The target was the major tail protein: MAKVFNVYKKTGKKVVTEQPSPVTITGLTAETEYAKGYYQVTAIEDGKPESSKVDVPAFTTTATAG

The starting antibody Fv, with heavy (HC) and light (LC) chains each numbered sequentially: VH: QVQLQESGPGLVKPSETLSLTCTVSGGSISSSIYYWGWIRQPPGKGLEWIGSINSSGTTYYNPSLKSRVTISVDTSKNQFSLKMNSMTAADTAVYYCARGVNSSGPGSISLFNMYFDYWGQGTLVTVSS VL: QSALTQPPSVSGAPGQRVAISCTGSSALVGGGLDAHWYQQLPRTAPKLLIYGNSNRPSGVPDRFSGSQSGTSASLVITGLQPEDEADYFCQSFDFSNDVWVFGTGTKVTVL

Computed backbone of the complex, before any changes:
Amino acid sequence: MAKVFNVYKKTGKKVVTEQPSPVTITGLTAETEYAKGYYQVTAIEDGKPESSKVDVPAFTTTATAG
Amino acid sequence: QVQLQESGPGLVKPSETLSLTCTVSGGSISSSIYYWGWIRQPPGKGLEWIGSINSSGTTYYNPSLKSRVTISVDTSKNQFSLKMNSMTAADTAVYYCARGVNSSGPGSISLFNMYFDYWGQGTLVTVSS
Amino acid sequence: QSALTQPPSVSGAPGQRVAISCTGSSALVGGGLDAHWYQQLPRTAPKLLIYGNSNRPSGVPDRFSGSQSGTSASLVITGLQPEDEADYFCQSFDFSNDVWVFGTGTKVTVL
């Protein structure tokens, strides 16, 4: 039941460590398109090794709130 | 409030191409945190996702339908469209357009929250000679 | 492809509690992890009822609740009312295959 997730940049840098769902990636640039696979996610369940990486779909951040 | 409205023919002949358009009002189709989807429901049956398109034009298709489906956006008209080739009687269904939601914020994205929060009223498409 | 399996029907008397299961087979980030639920009243479009396993959109009564464990999710209706008679669909996103997956659907009958 303790399923958590890591998120990595495509370069291998871990940017989210063992966060339960919903998983939030922060520190992004506003109004910026991020291609599929720029971030990758893995899952960790109790008693199992970390899963293989899965590409995060492409997305675009919104404008900064005024 | 965002509203979605399907438009297109209610009758399509076998082997012909279905063309449907969804008009979005009360919000922008260009918004970066939304996916725009087509879902169908044969009479008396369940929901089947056909495909989705994001604000960058990236499309996702149901593998069982992929070979005959094209989804596109027209940002100038705030619309997105479905084309489905080679229609058969098995394709008779109510076709819905819907807005898919994938998170929030200018500096962040939340994963795994991919659901459809607003739906059109649906349009029945009958495939008959 | 993975399917989300729901019972075909459940029933209850007014005031009772009913539960609808939604079971996936995905082993990773998809199926059952974040379950979303739709209510479809007769001859109408589906309406979002629960998102992210347990969140209610504005206007959805608190007698509707959702939960998730492992590859299974549950929608619970307490204080069942005649207007709750409808079809209910779960839905998840299969992150590995980039597909939206709907459940098989459950008809709720109010006795």
């Amino acid at each position: 039941m303790a399923k958590v997730f890591n998120v990595y940049k495509k370069t291998g840098k871990k940017v989210v460590t063992e966060q339960p769902s919903p998983v939030t990636i922060t520190g992004l640039t506003a109004e910026t398109e991020y291609a599929k696979g720029y971030y990758q996610v893995t899952a960790i369940e109790d008693g199992k090794p970390e899963s293989s990486k899965v590409d995060v779909p492409a997305f675009t951040t919104t404008a900064t709130a005024g | 409030q965002v509203q979605l409205q399907e438009s297109g023919p209610g009758l399509v002949k076998p082997s012909e191409t279905l063309s449907l358009t969804c008009t979005v009002s009360g919000g922008s189709i260009s918004s970066s945190i939304y996916y725009w989807g087509w879902i169908r429901q044969p009479p008396g049956k369940g929901l089947e996702w056909i495909g989705s398109i994001n604000s960058s034009g990236t499309t996702y298709y149901n593998p069982s339908l992929k070979s005959r489906v094209t989804i596109s956006v027209d940002t100038s008209k705030n619309q997105f469209s479905l084309k489905m080739n080679s229609m058969t009687a098995a394709d008779t269904a109510v076709y819905y357009c819907a807005r898919g939601v994938n998170s929030s914020g200018p500096g962040s994205i939340s994963l795994f929250n991919m659901y459809f929060d607003y739906w059109g009223q649906g349009t029945l498409v009958t495939v008959s000679s | 492809q993975s399917a989300l399996t729901q019972p075909p029907s459940v029933s209850g008397a007014p005031g009772q509690r009913v539960a609808i299961s939604c079971t996936g087979s995905s082993a990773l980030v998809g199926g059952g992890l974040d379950a979303h639920w739709y209510q479809q009243l007769p001859r109408t479009a589906p309406k979002l009822l629960i998102y992210g396993n347990s969140n209610r959109p504005s206007g959805v009564p608190d007698r509707f609740s959702g939960s998730q464990s492992g590859t299974s999710a549950s929608l619970v209706i307490t204080g069942l009312q005649p207007e709750d008679e409808a079809d209910y669909f779960c839905q998840s996103f299969d992150f590995s295959n980039d597909v939206w997956v709907f459940g098989t659907g459950t008809k709720v009958t109010v006795l």

All structures and binding outcomes here were predicted by computer rather than measured.

## Candidate 1

Predicted affinity following HC G107→D and LC D34→Y turned out higher, making this the current lead. In CDR-H3, D107 kept glycine's backbone hydrogen bonds to target G27 and L28. In CDR-L1, Y34 traded a hydrogen bond to target S21 for packing against P22. Aromatic rings often sit well on proline, though either mutation could have supplied the gain.

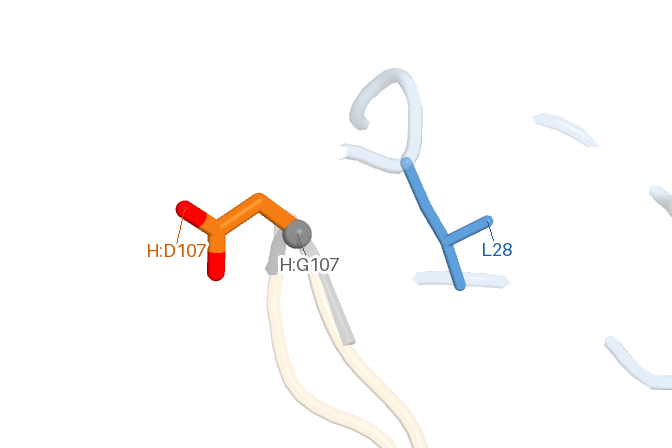
HC G107→D beside target L28, with the old residue gray, the new one orange and the target blue. Each close-up shows one of several predicted models, with close polar atoms joined by dashes; the discussion ignores those that don't recur across predictions.

## Candidate 2

With HC L111→W and LC A27→D, predicted binding fell sharply. L111 had hydrogen-bonded to the backbone of target V23 and nestled against V23, I25 and V56, while A27 only grazed target K3. The model could not place this candidate reliably, but tryptophan may have been too bulky for leucine's spot.

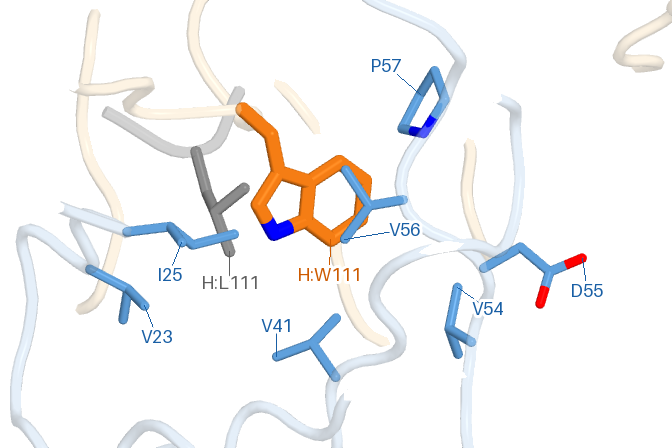
HC L111→W among target V23, I25, V41 and V54 to P57.

## Candidate 3

HC S110→G and F112→R greatly weakened predicted affinity, leaving no trustworthy pose. S110 had only brushed target V23 and T24, whereas F112 had rested on V56 and P57. Putting a charge on that hydrophobic surface was plausibly costly, and glycine may have loosened the loop.

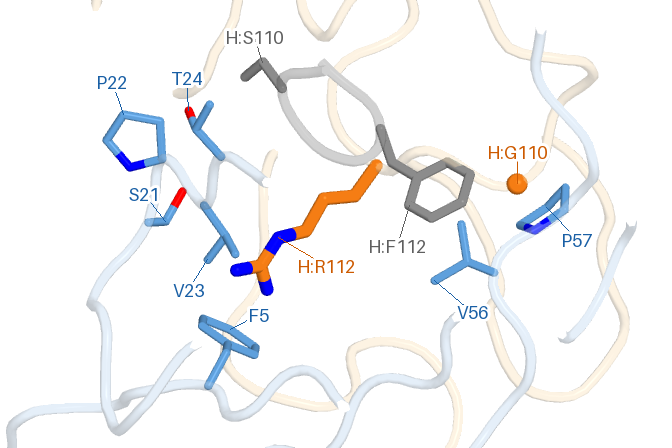
HC F112→R and S110→G, overlaid on the lead's pose, near target F5, S21 to T24, V56 and P57.

## Candidate 4

With HC S104→Y, HC L111→A and LC F93→V, modelled binding dropped steeply. S104 had hydrogen-bonded to the backbone of target T60, and F93 had leaned on target P57. Alanine would fill little of leucine's hydrophobic site, but three mutations and an uncertain pose left the cause open.

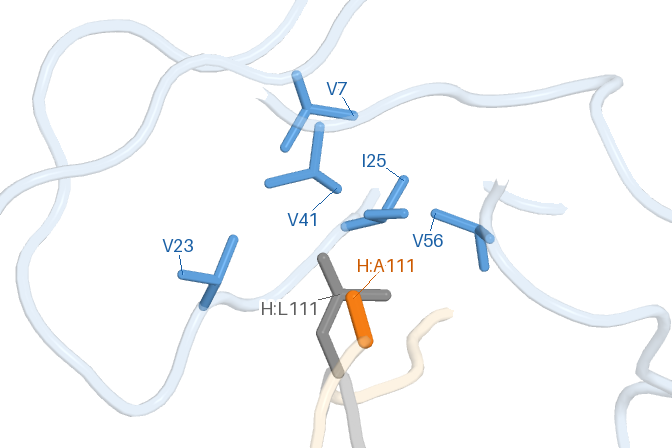
HC L111→A facing target V7, V23, I25, V41 and V56.

## Candidate 5

Predicted affinity following HC G105→P, HC I109→L and LC F93→S turned out lower. Proline, which has no backbone NH, lost glycine's hydrogen bonds to target T62, and S93 lost the contact with target P57. L109 kept its backbone bond to target I25 and its packing on F59, but stopped packing on I25. The broken T62 pairing was one plausible cause.

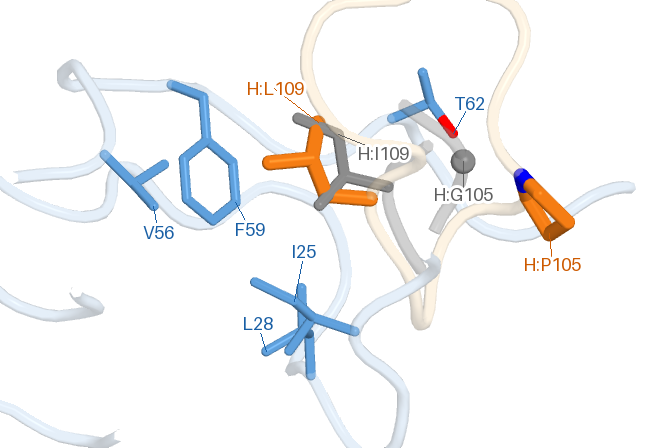
HC I109→L and G105→P near target I25, L28, V56, F59 and T62.

## Candidate 6

For HC S108→F and L111→W, predicted binding went down, and the pose shifted. S108 had lain against target T26. F108 instead took over leucine's old site and backbone bond at target V23, while W111 moved onto target V56, P57 and F59. The loop lost its backbone bonds to target T62 and A30, which the new packing apparently could not repay.

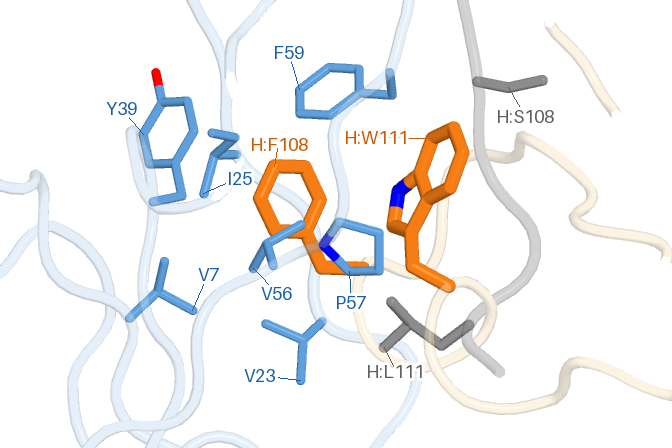
HC S108→F and L111→W near target V7, V23, I25, Y39, V56, P57 and F59, with the old binder overlaid on the new pose.

## Candidate 7

HC I109→L and S110→K improved predicted affinity, and both were carried forward. L109 behaved as in candidate 5, so it was probably not the main problem there. K110, like serine, only skimmed target V23 and T24. Neither explained the gain directly, though HC F112 picked up target V54 and LC F95 picked up target F5 and T42.

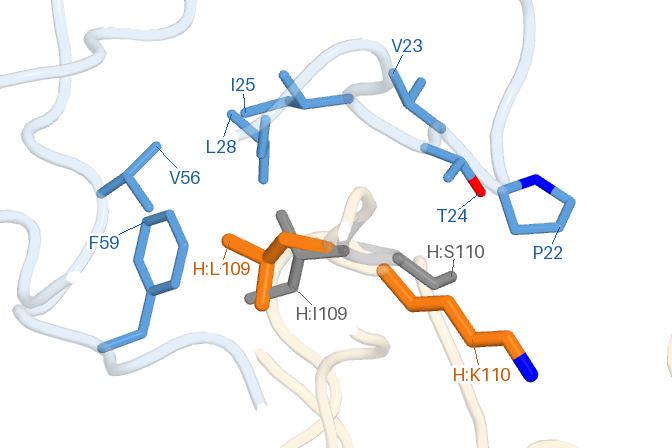
HC I109→L and S110→K near target P22 to I25, L28, V56 and F59.

## Candidate 8

With HC Y35→L and Y60→N, predicted binding held about steady, so the lead stayed. These CDR-H1 and CDR-H2 tyrosines had both hydrogen-bonded to the backbone of target A58, and Y60 had also packed against target K36 and P57. Neither replacement kept a stable contact, suggesting that the tyrosines were dispensable or that small adjustments elsewhere compensated.

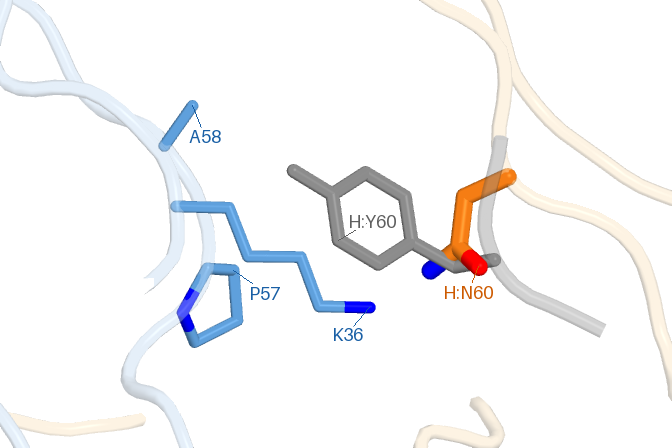
HC Y60→N beside target K36, P57 and A58.

## Candidate 9

Computed affinity following HC Y60→Q and P106→L turned out far lower. Q60 kept the bond to target A58 but lost the ring's packing. L106 touched target A30, A63 and T64 and bonded to T62, yet lost the backbone bond to A30. Since candidate 8 had tolerated losing Y60, the likelier cost was losing the proline, which may have held CDR-H3 in shape.

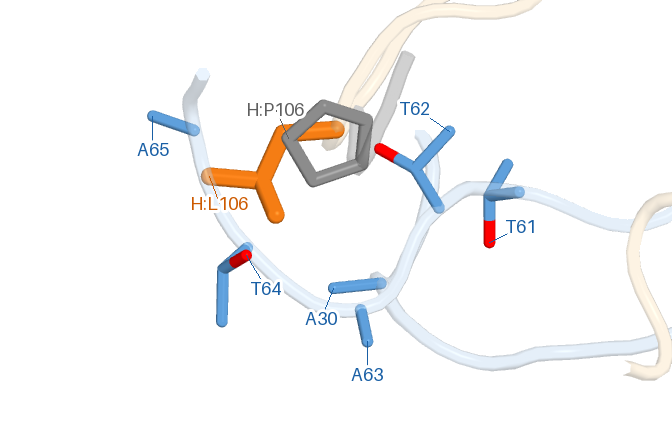
HC P106→L near target A30 and T61 to A65.

## Candidate 10

For HC G105→S, LC L28→N and LC S96→N, predicted binding went up, and all three joined the current lead. S105 preserved the backbone bond to target T62, and neighboring P106 gained packing on target T62 and A63. N28 made no lasting contact, and N96 just grazed target K3. Serine may have steadied the loop, although its effect was not isolated.

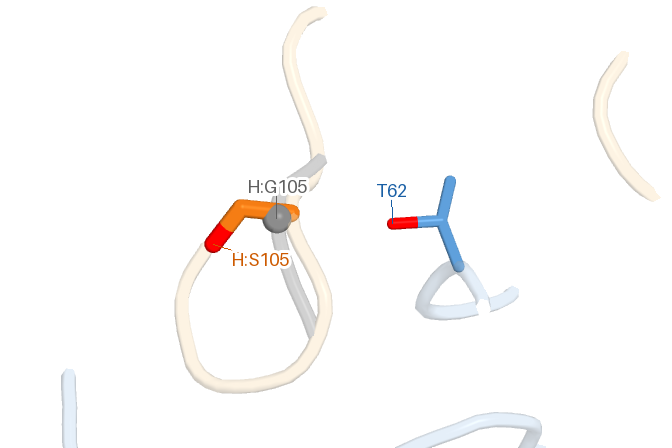
HC G105→S beside target T62.

## Candidate 11

HC D107→G and L111→F sharply reduced predicted affinity. G107 lost the backbone bonds to target G27 and L28, which passed to HC P106. F111 reached additional target residues, V7, Y39 and V41, but lost the backbone bond to V23. Glycine had made the G27 and L28 bonds in the starting design, so the larger ring may have pushed the loop out of register.

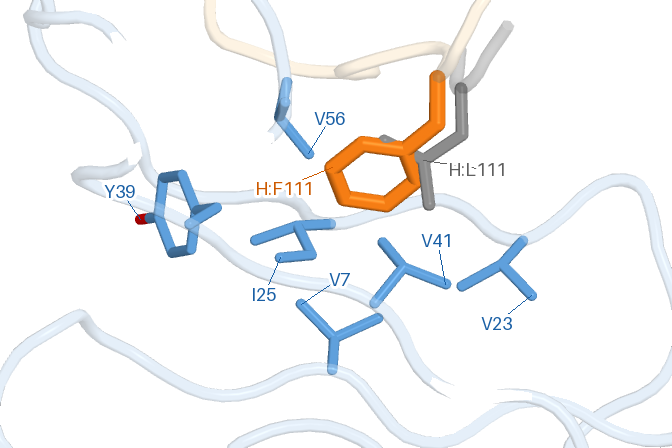
HC L111→F among target V7, V23, I25, Y39, V41 and V56.

## Candidate 12

With HC S56→Y and LC G31→N, predicted binding weakened greatly. The original residues had only brushed target E33 and S21, respectively. Y56 grazed target E31, and N31 made no stable contact. The pose shifted and CDR-H1 lost contacts with target T60, hinting that one or both positions lacked room for a larger residue.

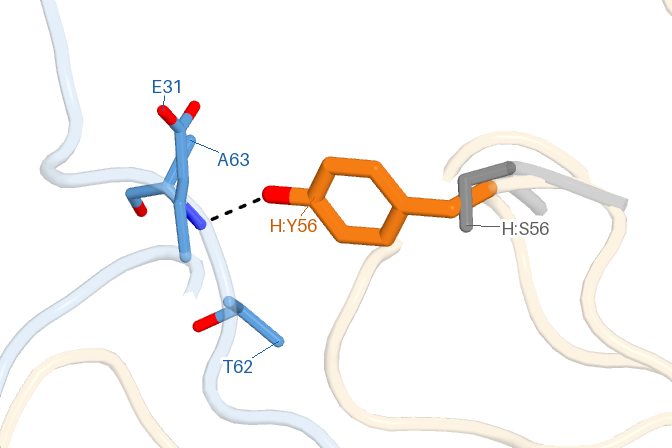
HC S56→Y near target E31, T62 and A63, with the old binder overlaid on the new pose.

## Candidate 13

Predicted affinity following HC Y35→M, HC S105→N and LC A27→E was essentially unchanged, and none was kept. M35 gave up target P57 and A58, while N105 maintained the backbone bond to target T62. E27 formed a salt bridge with target K3, but repulsion from nearby target E45 and the loss of LC S26's bond to K3 may have offset it.

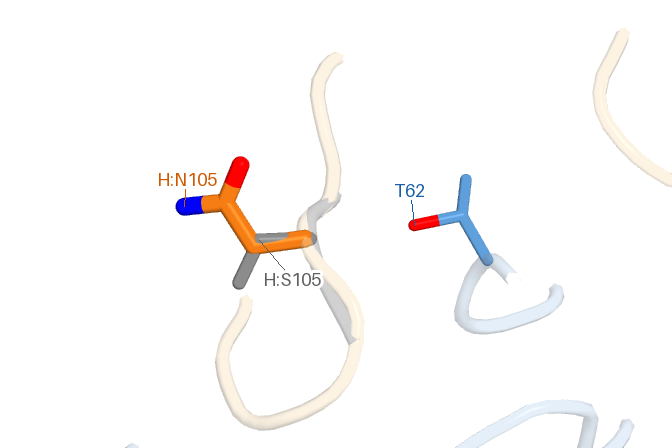
HC S105→N beside target T62.

## Candidate 14

For HC Y60→D and LC D98→S, computed binding went down steeply. D60 replaced tyrosine's packing and hydrogen bond with a salt bridge to target K36, while LC position 98 barely reached target V54 either way. HC S32 also lost contacts with target T60. Given the tolerance for asparagine at HC 60, the new charge or the LC mutation may have mattered more than the missing ring.

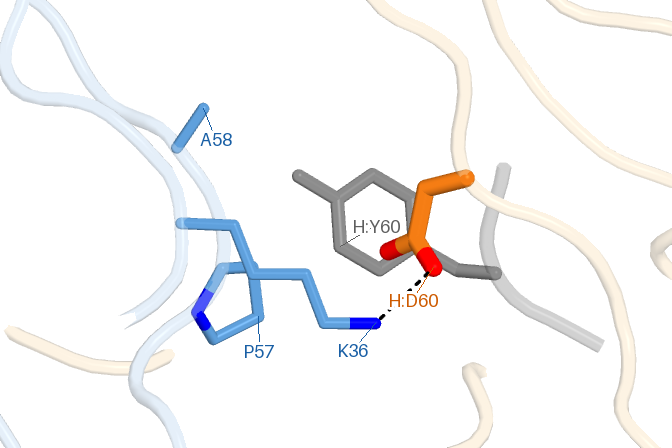
HC Y60→D beside target K36, P57 and A58.

## Candidate 15

HC Y35→V, LC L33→F and LC F95→Y left predicted affinity about as it was, and the lead stood. V35 lost target P57 and A58, while F33 matched leucine's packing on target F5 and S21. In CDR-L3, Y95 retained target F5, V41 and A43 but lost T42 and V54. These LC sites seemed to accept similar hydrophobic side chains.

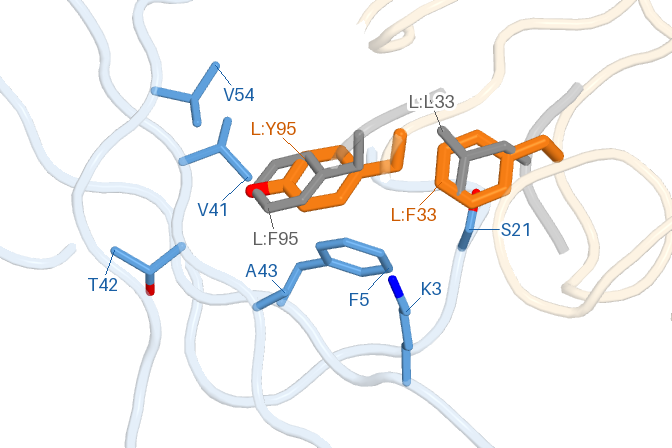
LC F95→Y and L33→F near target K3, F5, S21, V41 to A43 and V54.

## What the predictions favor

Candidate 10 was the best overall, with a confidently modelled interface and far better predicted binding than the start. It carried HC G105→S, G107→D, I109→L and S110→K, plus LC L28→N, D34→Y and S96→N.

Its sequence was: VH: QVQLQESGPGLVKPSETLSLTCTVSGGSISSSIYYWGWIRQPPGKGLEWIGSINSSGTTYYNPSLKSRVTISVDTSKNQFSLKMNSMTAADTAVYYCARGVNSSSPDSLKLFNMYFDYWGQGTLVTVSS VL: QSALTQPPSVSGAPGQRVAISCTGSSANVGGGLYAHWYQQLPRTAPKLLIYGNSNRPSGVPDRFSGSQSGTSASLVITGLQPEDEADYFCQSFDFNNDVWVFGTGTKVTVL

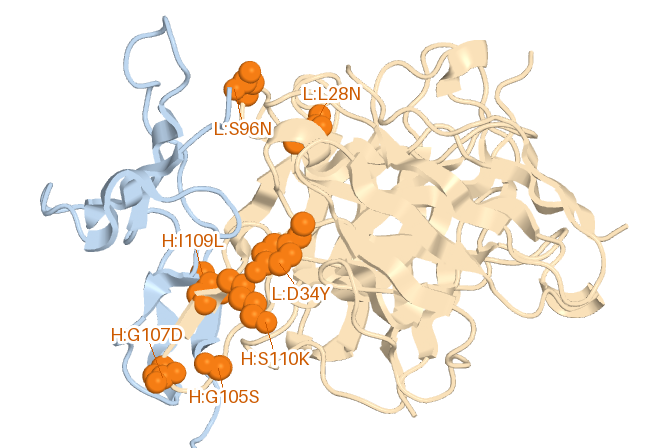
The final complex, with the target pale blue, the binder pale orange and side chains that differ from the start as orange spheres.

The predictions favored a CDR-H3 that pairs its backbone with the target: HC 105 with T62, 106 with A30, 107 with G27 and L28, 109 with I25, and 111 with V23. Serine or asparagine suited HC 105, proline 106 and aspartate 107. Leucine served at HC 109, against target F59, and at HC 111, against target V23, I25 and V56. Every candidate that replaced L111 fared worse, though always alongside other mutations.

Around that loop, the model favored hydrophobic side chains at HC 112, LC 33 and LC 95 to cover the patch around target F5 and V41, with LC Y34 on target P22. HC Y35 appeared replaceable, while tyrosine remained the safest choice at HC 60.

Changes to avoid, judging from the combinations tried, were proline at HC 105, loss of HC P106, bulky rings at HC 56, 108 or 111, and a charge at HC 112. Added packing or a new salt bridge did not ensure better predicted binding, and every improved candidate kept CDR-H3's backbone pairing.